Reading a nanobody interface on a DUF1573 protein

The target is a DUF1573 domain-containing protein from Seonamhaeicola sediminis. The site is a patch of mostly beta-strand surface, where hydrophobic side chains lie among charged ones.

Target sequence: MRLKILNKIGFFLLILIGCNSDYPEISFSQKIIDIGEIKRDTIIDVSFKFKNIGKEILIIKRITTDCHCTVPKDYVKRIEPNRKGEIKISYHSRGYGYFEQLISVFSNSQKNEELLILKGTVIREN

Starting nanobody: DVQLVESGGGLVQPGGSLRLSCAASESIFSLNTMAWYRQGPGEQRELVAVITTGGSTIYADSVKGRFTISRDNAKNMVYLLMSNLRPEDTAVYYCNRYVGGPWGQGTQVTVSS

Here is the predicted structure of the unmutated complex.
């Protein structure tokens, strides 16, 4: 009888013990970069710098874009706590006028997905 | 034919709050990333906030920490909760799908002491 009561109390305590797991936390210094005016058919390299401000190792799983004009370059996938990293993007300008390019960075952070924006204006030559 | 209707603007003192609403047709809203933009007097329209279908968000640096974008996919609604408003937030606010679509009339927000 005492053992059954203790088991019920122990089981209840295990259920009630919620763990707030520490997550890696990615912090970008700048999430929207305006590259200004560029000419058509230009390749521009842009870097989105960040820090792992969490207590766990940050793993960058995947980077996606909506356009073949915007291509992620090689990047370090594992970033230790308090270490810096960067997401390098190569943009090949096509067409003319104002553009915005959405970039999704997937990781093991609590948010899972961080959004970045590359924007600018493709101007006519001369 | 397809419409975006912004509402909830008004006159507010600095430090105040407003909640903007956007009713969008299903053809604009469904499965699309949505955004709020604003245009101040004599300025070009600028991005304020973006929200994906899955709820991921990004904010312009000028509003980060003060504004919150949200969406209700069942009602085809997008919201912008604006807190700690400043005079420089004075603008006509527009919602749209991210990267293009017809523009609604917007809703005027005026922050004045």
């Amino acid at each position: 009888m005492r053992l059954k009561i203790l088991n019920k109390i122990g089981f209840f305590l295990l259920i009630l013990i919620g763990c707030n797991s520490d997550y890696p936390e990615i912090s970008f210094s700048q999430k929207i970069i305006d590259i200004g005016e560029i000419k058509r058919d230009t390749i521009i390299d842009v870097s989105f710098k960040f820090k792992n401000i969490g207590k766990e190792i940050l793993i960058i799983k995947r980077i996606t874009t909506d356009c073949h004009c915007t291509v992620p370059k090689d990047y370090v996938k594992r970033i230790e706590p308090n270490r810096k990293g960067e997401i390098k993007i190569s943009y090949h300008s096509r067409g003319y006028g104002y553009f915005e390019q959405l970039i999704s960075v997937f990781s093991n952070s609590q948010k899972n997905e961080e959004l970045l924006i590359l924007k600018g204006t493709v101007i006519r030559e001369n | 034919d397809v419409q975006l209707v912004e509402s909830g603007g008004g006159l507010v003192q600095p430090g105040g709050s407003l909640r903007l609403s956007c009713a969008a047709s299903e053809s604009i809203f469904s499965l699309n990333t949505m955004a709020w933009y604003r245009q101040g007097p004599g300025e070009q329209r600028e991005l304020v906030a973006v929200i994906t279908t899955g709820g991921s968000t990004i904010y312009a640096d000028s509003v980060k920490g003060r504004f919150t974008i949200s969406r209700d996919n069942a009602k085809n609604m997008v919201y912008l909760l604006m807190s700690n408003l400043r005079p420089e937030d004075t603008a006509v606010y527009y919602c749209n799908r991210y990267v293009g679509g017809p523009w609604g009339q917007g809703t005027q927000v005026t922050v004045s002491s």

Numbering runs sequentially along each chain, without an antibody scheme. Nothing here has been made or measured: all structures and binding effects are computed. Each mutant is built on, and compared with, the baseline, the best design so far.

What does I58L do? The binder's I58, in CDR2, lies against target K31, I32, L115, L116 and I117. Prediction: binding is essentially unchanged, and the baseline stays. Leucine keeps these contacts except K31, so a similar hydrophobic shape seems acceptable.

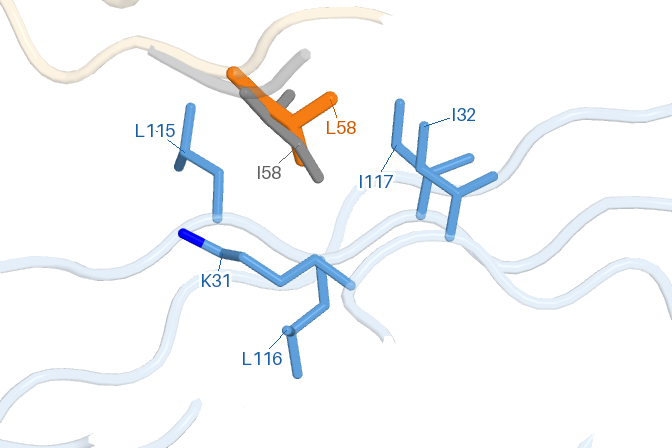
I58L beside target I32, L115 and I117, with the old side chain gray, the new one orange and the target blue. Each close-up shows one of several predicted models, with close polar atoms joined by dashes; the text goes by what most predictions agree on, which may be fewer bonds.

What about V99S in CDR3, where valine only grazes target E100? Prediction: binding is improved, and this mutant becomes the baseline. Serine makes no lasting contact with the target, so the contacts leave the gain unexplained.

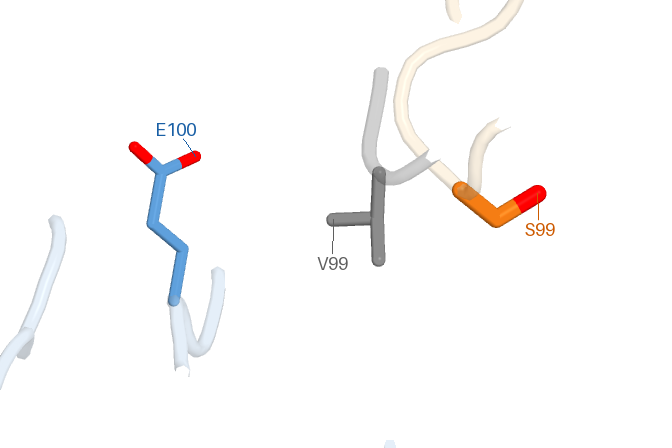
V99S near target E100.

How does T52S fare, given that this CDR2 threonine rests on target L115? Prediction: the replacement is expected to hurt and is dropped. Serine still touches L115 and adds a hydrogen bond to target E113. Evidently a new hydrogen bond does not guarantee a better design.

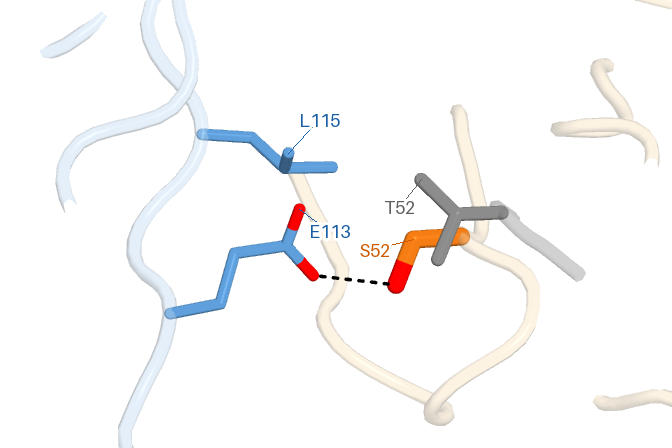
T52S with target E113 and L115.

Does N32Y matter, at a CDR1 position with no stable target contact? Prediction: binding is about the same, so asparagine stays. Tyrosine also fails to engage the target, which probably explains the indifference.

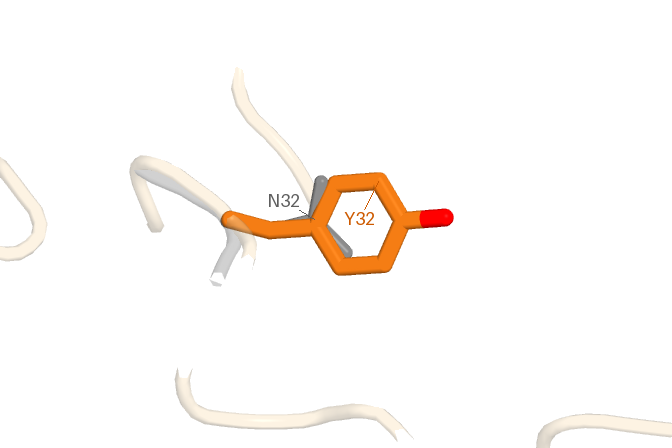
N32Y, with no target residue close enough to draw.

What happens with N32Y/I58K/Y98F? Binder N32 is out of contact, I58 covers the patch around target L115, and Y98 in CDR3 hydrogen-bonds to target E100 and touches L102. Prediction: binding is greatly reduced, and the mutant is discarded.

The nanobody shifts. K58 forms a salt bridge with E100 and retains only I117 of its old partners, F98 meets target D66 and L102, and Y32 remains unengaged. New hydrogen bonds to D66 and E113 appear elsewhere. Lost hydrophobic cover at 58 is a plausible cause, though the replacements act together.

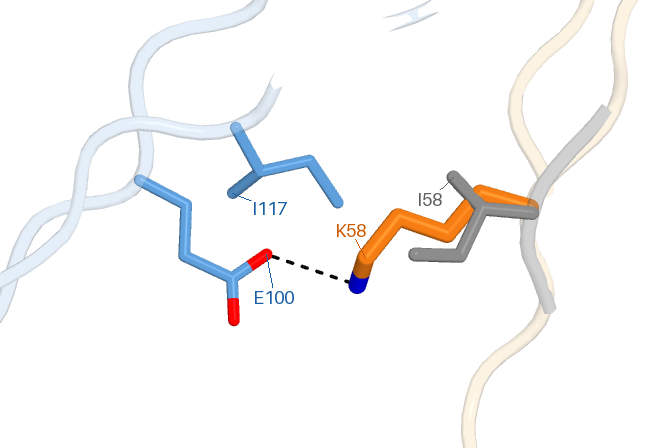
I58K with target E100 and I117, the old binder laid onto the new pose.

How about T33W/T52M/I58Y? Binder T33 in CDR1 brushes target L102, T52 touches L115, and I58 sits on the hydrophobic patch. Prediction: the combination is expected to hurt badly and is set aside. No reliable bound arrangement emerges. All these side chains grow, so crowding is possible, but none can be singled out.

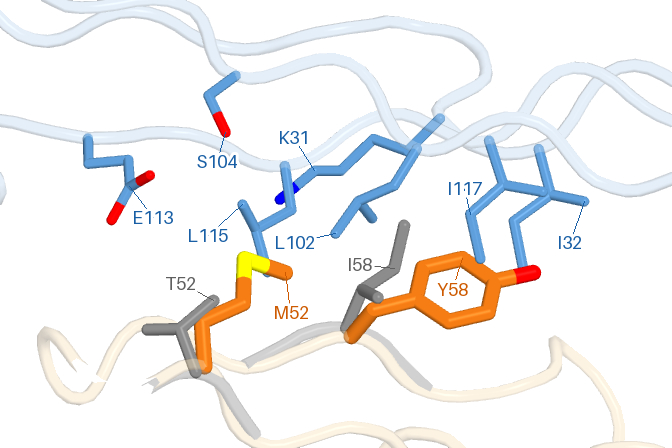
I58Y and T52M laid onto the earlier pose, near target I32, E113, L115 and I117.

What does Y98R do where tyrosine meets target E100 and L102? Prediction: binding is sharply reduced, and tyrosine stays. The complex can no longer be modelled with confidence. Arginine might look like a partner for glutamate, but it probably replaces the ring's packing poorly.

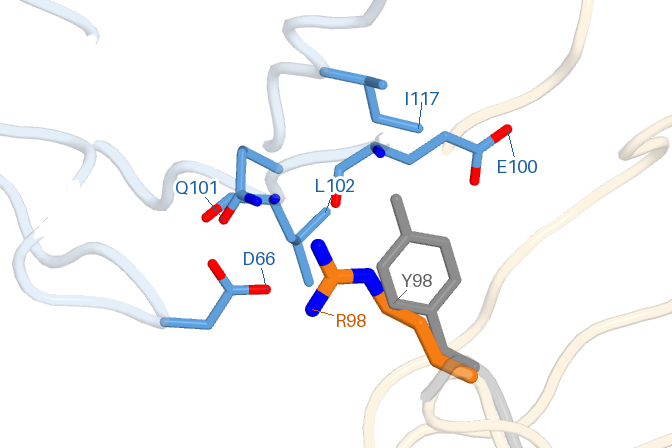
Y98R laid onto the earlier pose, near target D66, E100 and L102.

And I58Q, where isoleucine contacts target K31, I32 and L115 through I117? Prediction: binding falls steeply, so the baseline holds. The nanobody finds no convincing placement. A polar amide likely suits this largely hydrophobic surface poorly.

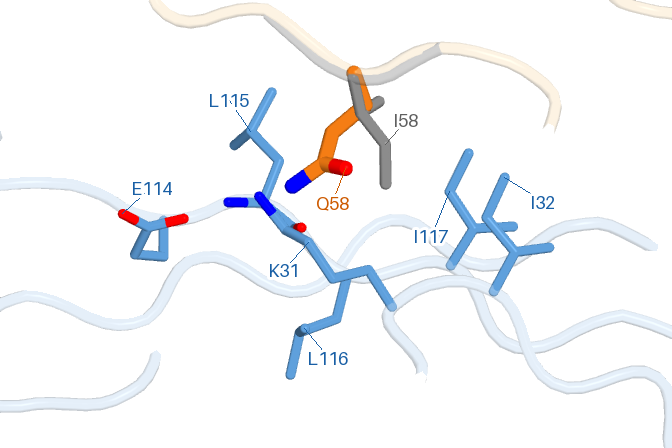
I58Q laid onto the earlier pose, near target I32, L115 and I117.

What comes of T33F/S56Y/Y59V? Binder T33 and Y59 skim target L102 and I32 respectively, while S56 in CDR2 hydrogen-bonds to E113 and lies against it and L115. Prediction: binding is much reduced, and none of these is kept. The docking is uncertain. Added bulk or loss of the serine's bond could be responsible.

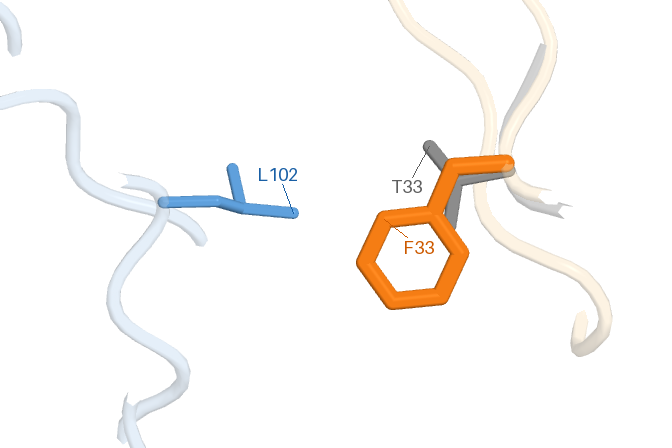
T33F laid onto the earlier pose, beside target L102.

How does S56I/I58L/Y98R fare? The original residues contact target E113, the L115 patch and the E100/L102 pair, respectively. Prediction: this set is expected to hurt greatly and is dropped. Again there is no trustworthy pose. Y98R does similar damage alone and may be sufficient, so we learn little about S56I.

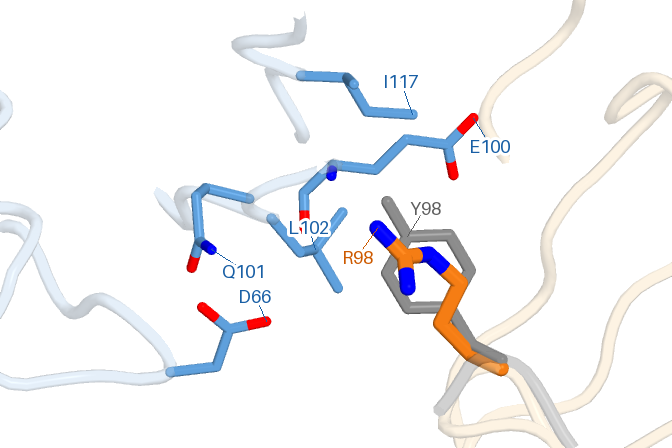
Y98R from this mutant laid onto the earlier pose, near target E100 and L102.

What about T52S/I58L/Y98F? Binder T52 touches target L115, I58 spans the surrounding patch, and Y98 engages E100 and L102. Prediction: binding is improved, and all three replacements join V99S in the baseline.

S52 hydrogen-bonds to E113 while touching L115, and L58 covers the whole patch. F98 gives up the hydroxyl's bond but fits against E100, Q101, L102 and I117. Elsewhere, the binder's framework Y37 hydrogen-bonds to E100, its T33 settles on L102 and its V50 reaches I117. Since T52S alone is unfavorable and I58L neutral, the gain may come from F98 or from the combination.

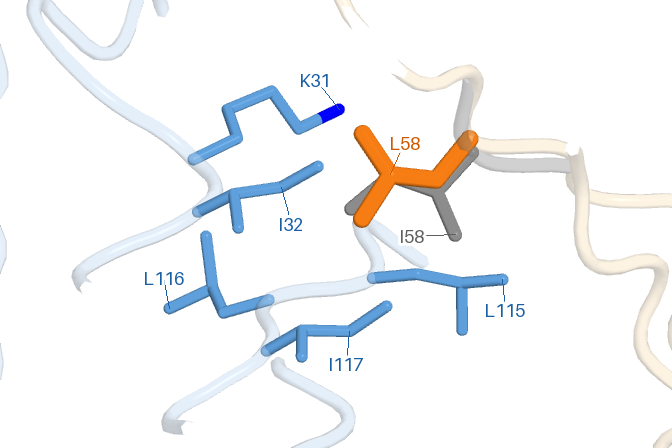
I58L from this mutant, with target K31, I32, L115, L116 and I117.

What does L58Q do on this background, where leucine covers target K31, I32 and L115 through I117? Prediction: binding is reduced, and leucine stays. Glutamine keeps K31 and I32 and hydrogen-bonds to the L115 backbone, but loses the packing along L115 to I117. That bond seems a poor trade.

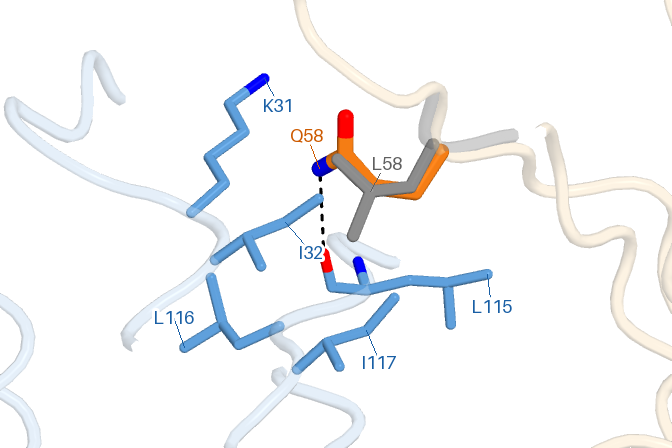
L58Q with target K31, I32 and L115 through I117.

Does T57F change things, when this CDR2 threonine is only just touching target L115? Prediction: binding is roughly unchanged, and the replacement is not kept. The ring merely grazes K31 and L115, while binder S52 loses its L115 contact. Hydrophobic bulk apparently adds little without a surface to sit on.

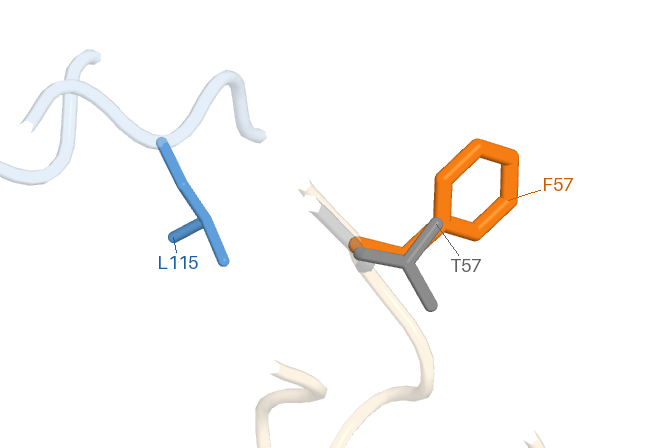
T57F near target L115.

What happens with S52K/Y59F/F98I? Binder S52 engages target E113 and L115, Y59 brushes I32, and F98 contacts E100 through L102 and I117. Prediction: binding is strongly reduced, leaving the baseline in place.

K52 gains a salt bridge to E113 and a hydrogen bond to target S104, and touches L102 and L115. However, I98 retains only E100, and F59 has no stable contact. Binder L47 takes over from V50 at I117, and S56 loses its bond to the E113 backbone. Losing the ring at 98 may outweigh the gains, although this mutant cannot isolate it.

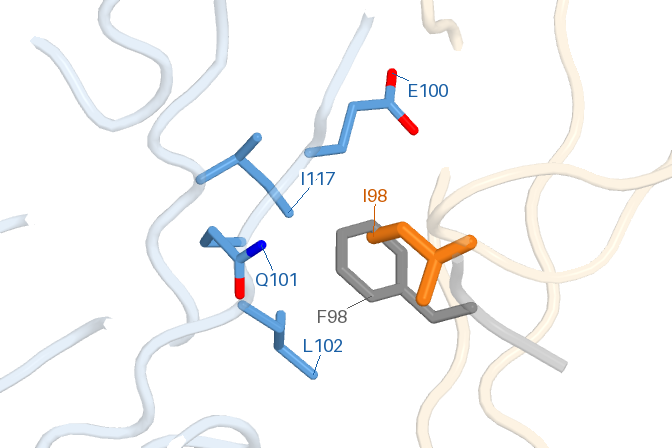
F98I with target E100, Q101, L102 and I117.

How about G54L, at a CDR2 glycine with no lasting target contact? Prediction: the replacement is expected to help, and it enters the baseline. Leucine reaches target F106, probably extending the hydrophobic interface by covering part of that ring.

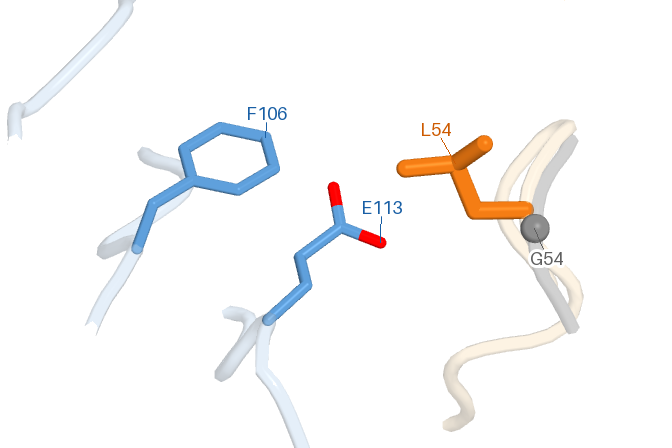
G54L with target F106 and E113.

With L54 present, what does L58Q do to a leucine that still covers target K31, I32 and L115 through I117? Prediction: binding is again reduced, so L58 remains. Glutamine makes the same exchange of packing for an L115 backbone bond, reinforcing the case for a hydrophobic residue here.

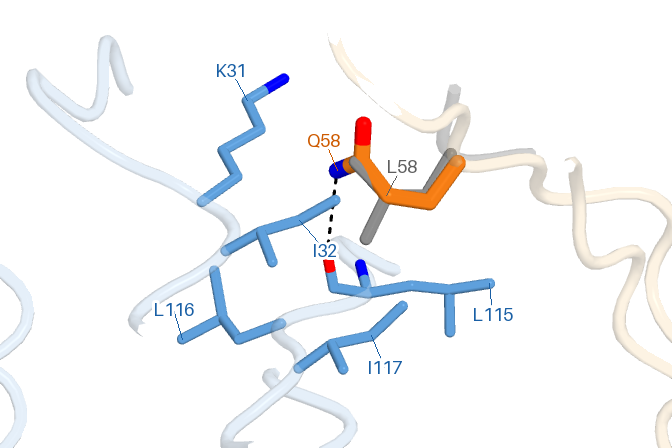
L58Q on the L54 background, near target I32, L115 and I117.

What of T33V, where threonine now rests on target L102? Prediction: binding is effectively unchanged, and threonine stays. The similarly shaped valine keeps that contact, though binder V50 loses I117. The hydroxyl appears dispensable.

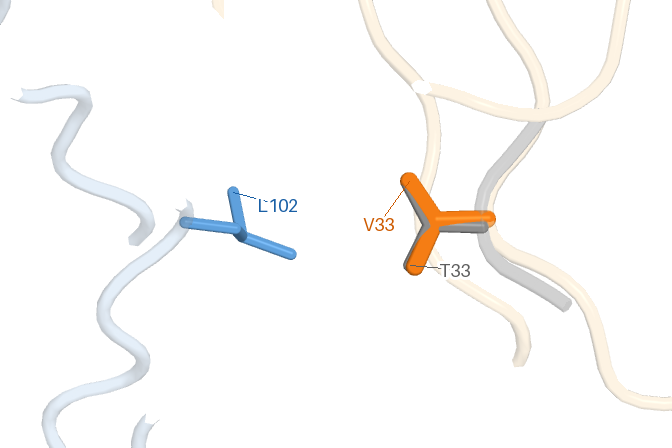
T33V beside target L102.

What does F98Y do, given that phenylalanine contacts target E100, Q101, L102 and I117? Prediction: restoring tyrosine is expected to hurt, so F98 stays. Tyrosine hydrogen-bonds to E100 but loses Q101, while binder Y37 loses its packing against E100 and V50 its contact with I117. The hydroxyl may disturb the neighbors' fit. This isolates a preference for phenylalanine on this background.

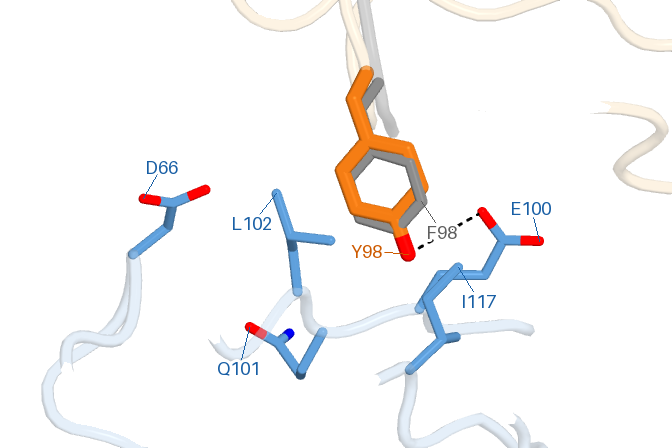
F98Y with target E100, Q101, L102 and I117.

The best design overall is T52S/G54L/I58L/Y98F/V99S. Its predicted binding is greatly improved over the start, and its interface is modelled with confidence.

Final nanobody: DVQLVESGGGLVQPGGSLRLSCAASESIFSLNTMAWYRQGPGEQRELVAVISTLGSTLYADSVKGRFTISRDNAKNMVYLLMSNLRPEDTAVYYCNRFSGGPWGQGTQVTVSS

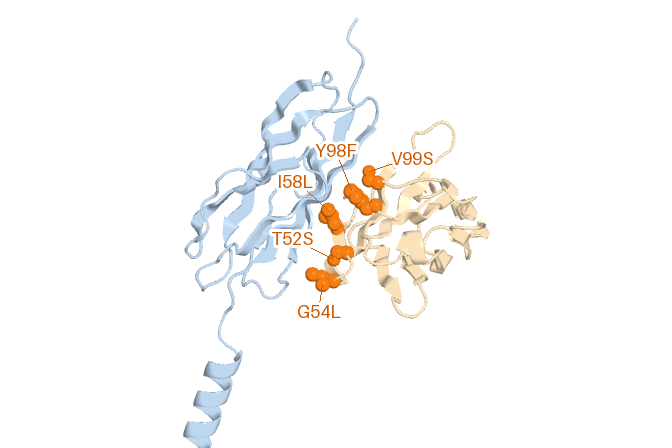
The final complex, with the target pale blue, the binder pale orange and the changed side chains as orange spheres.

For this target, the predictions favor well-fitted hydrophobic contacts supported by a few hydrogen bonds. The binder wants leucine or isoleucine at 58 against target I32 and L115 through I117, phenylalanine at 98 against E100 through L102 and I117, and leucine at 54 on F106. Threonine or valine at 33 suits L102, and V50 adds contact with I117.

On the polar side, the favored design pairs binder Y37 with target E100, and S52 and S56 with E113, although S52 is favorable only in combination. Serine is preferred to valine at 99, where it ends up touching E100. The predictions argue against glutamine at 58 and arginine at 98, and suggest caution with several bulky replacements at once or with giving up packing to gain a salt bridge or hydrogen bond.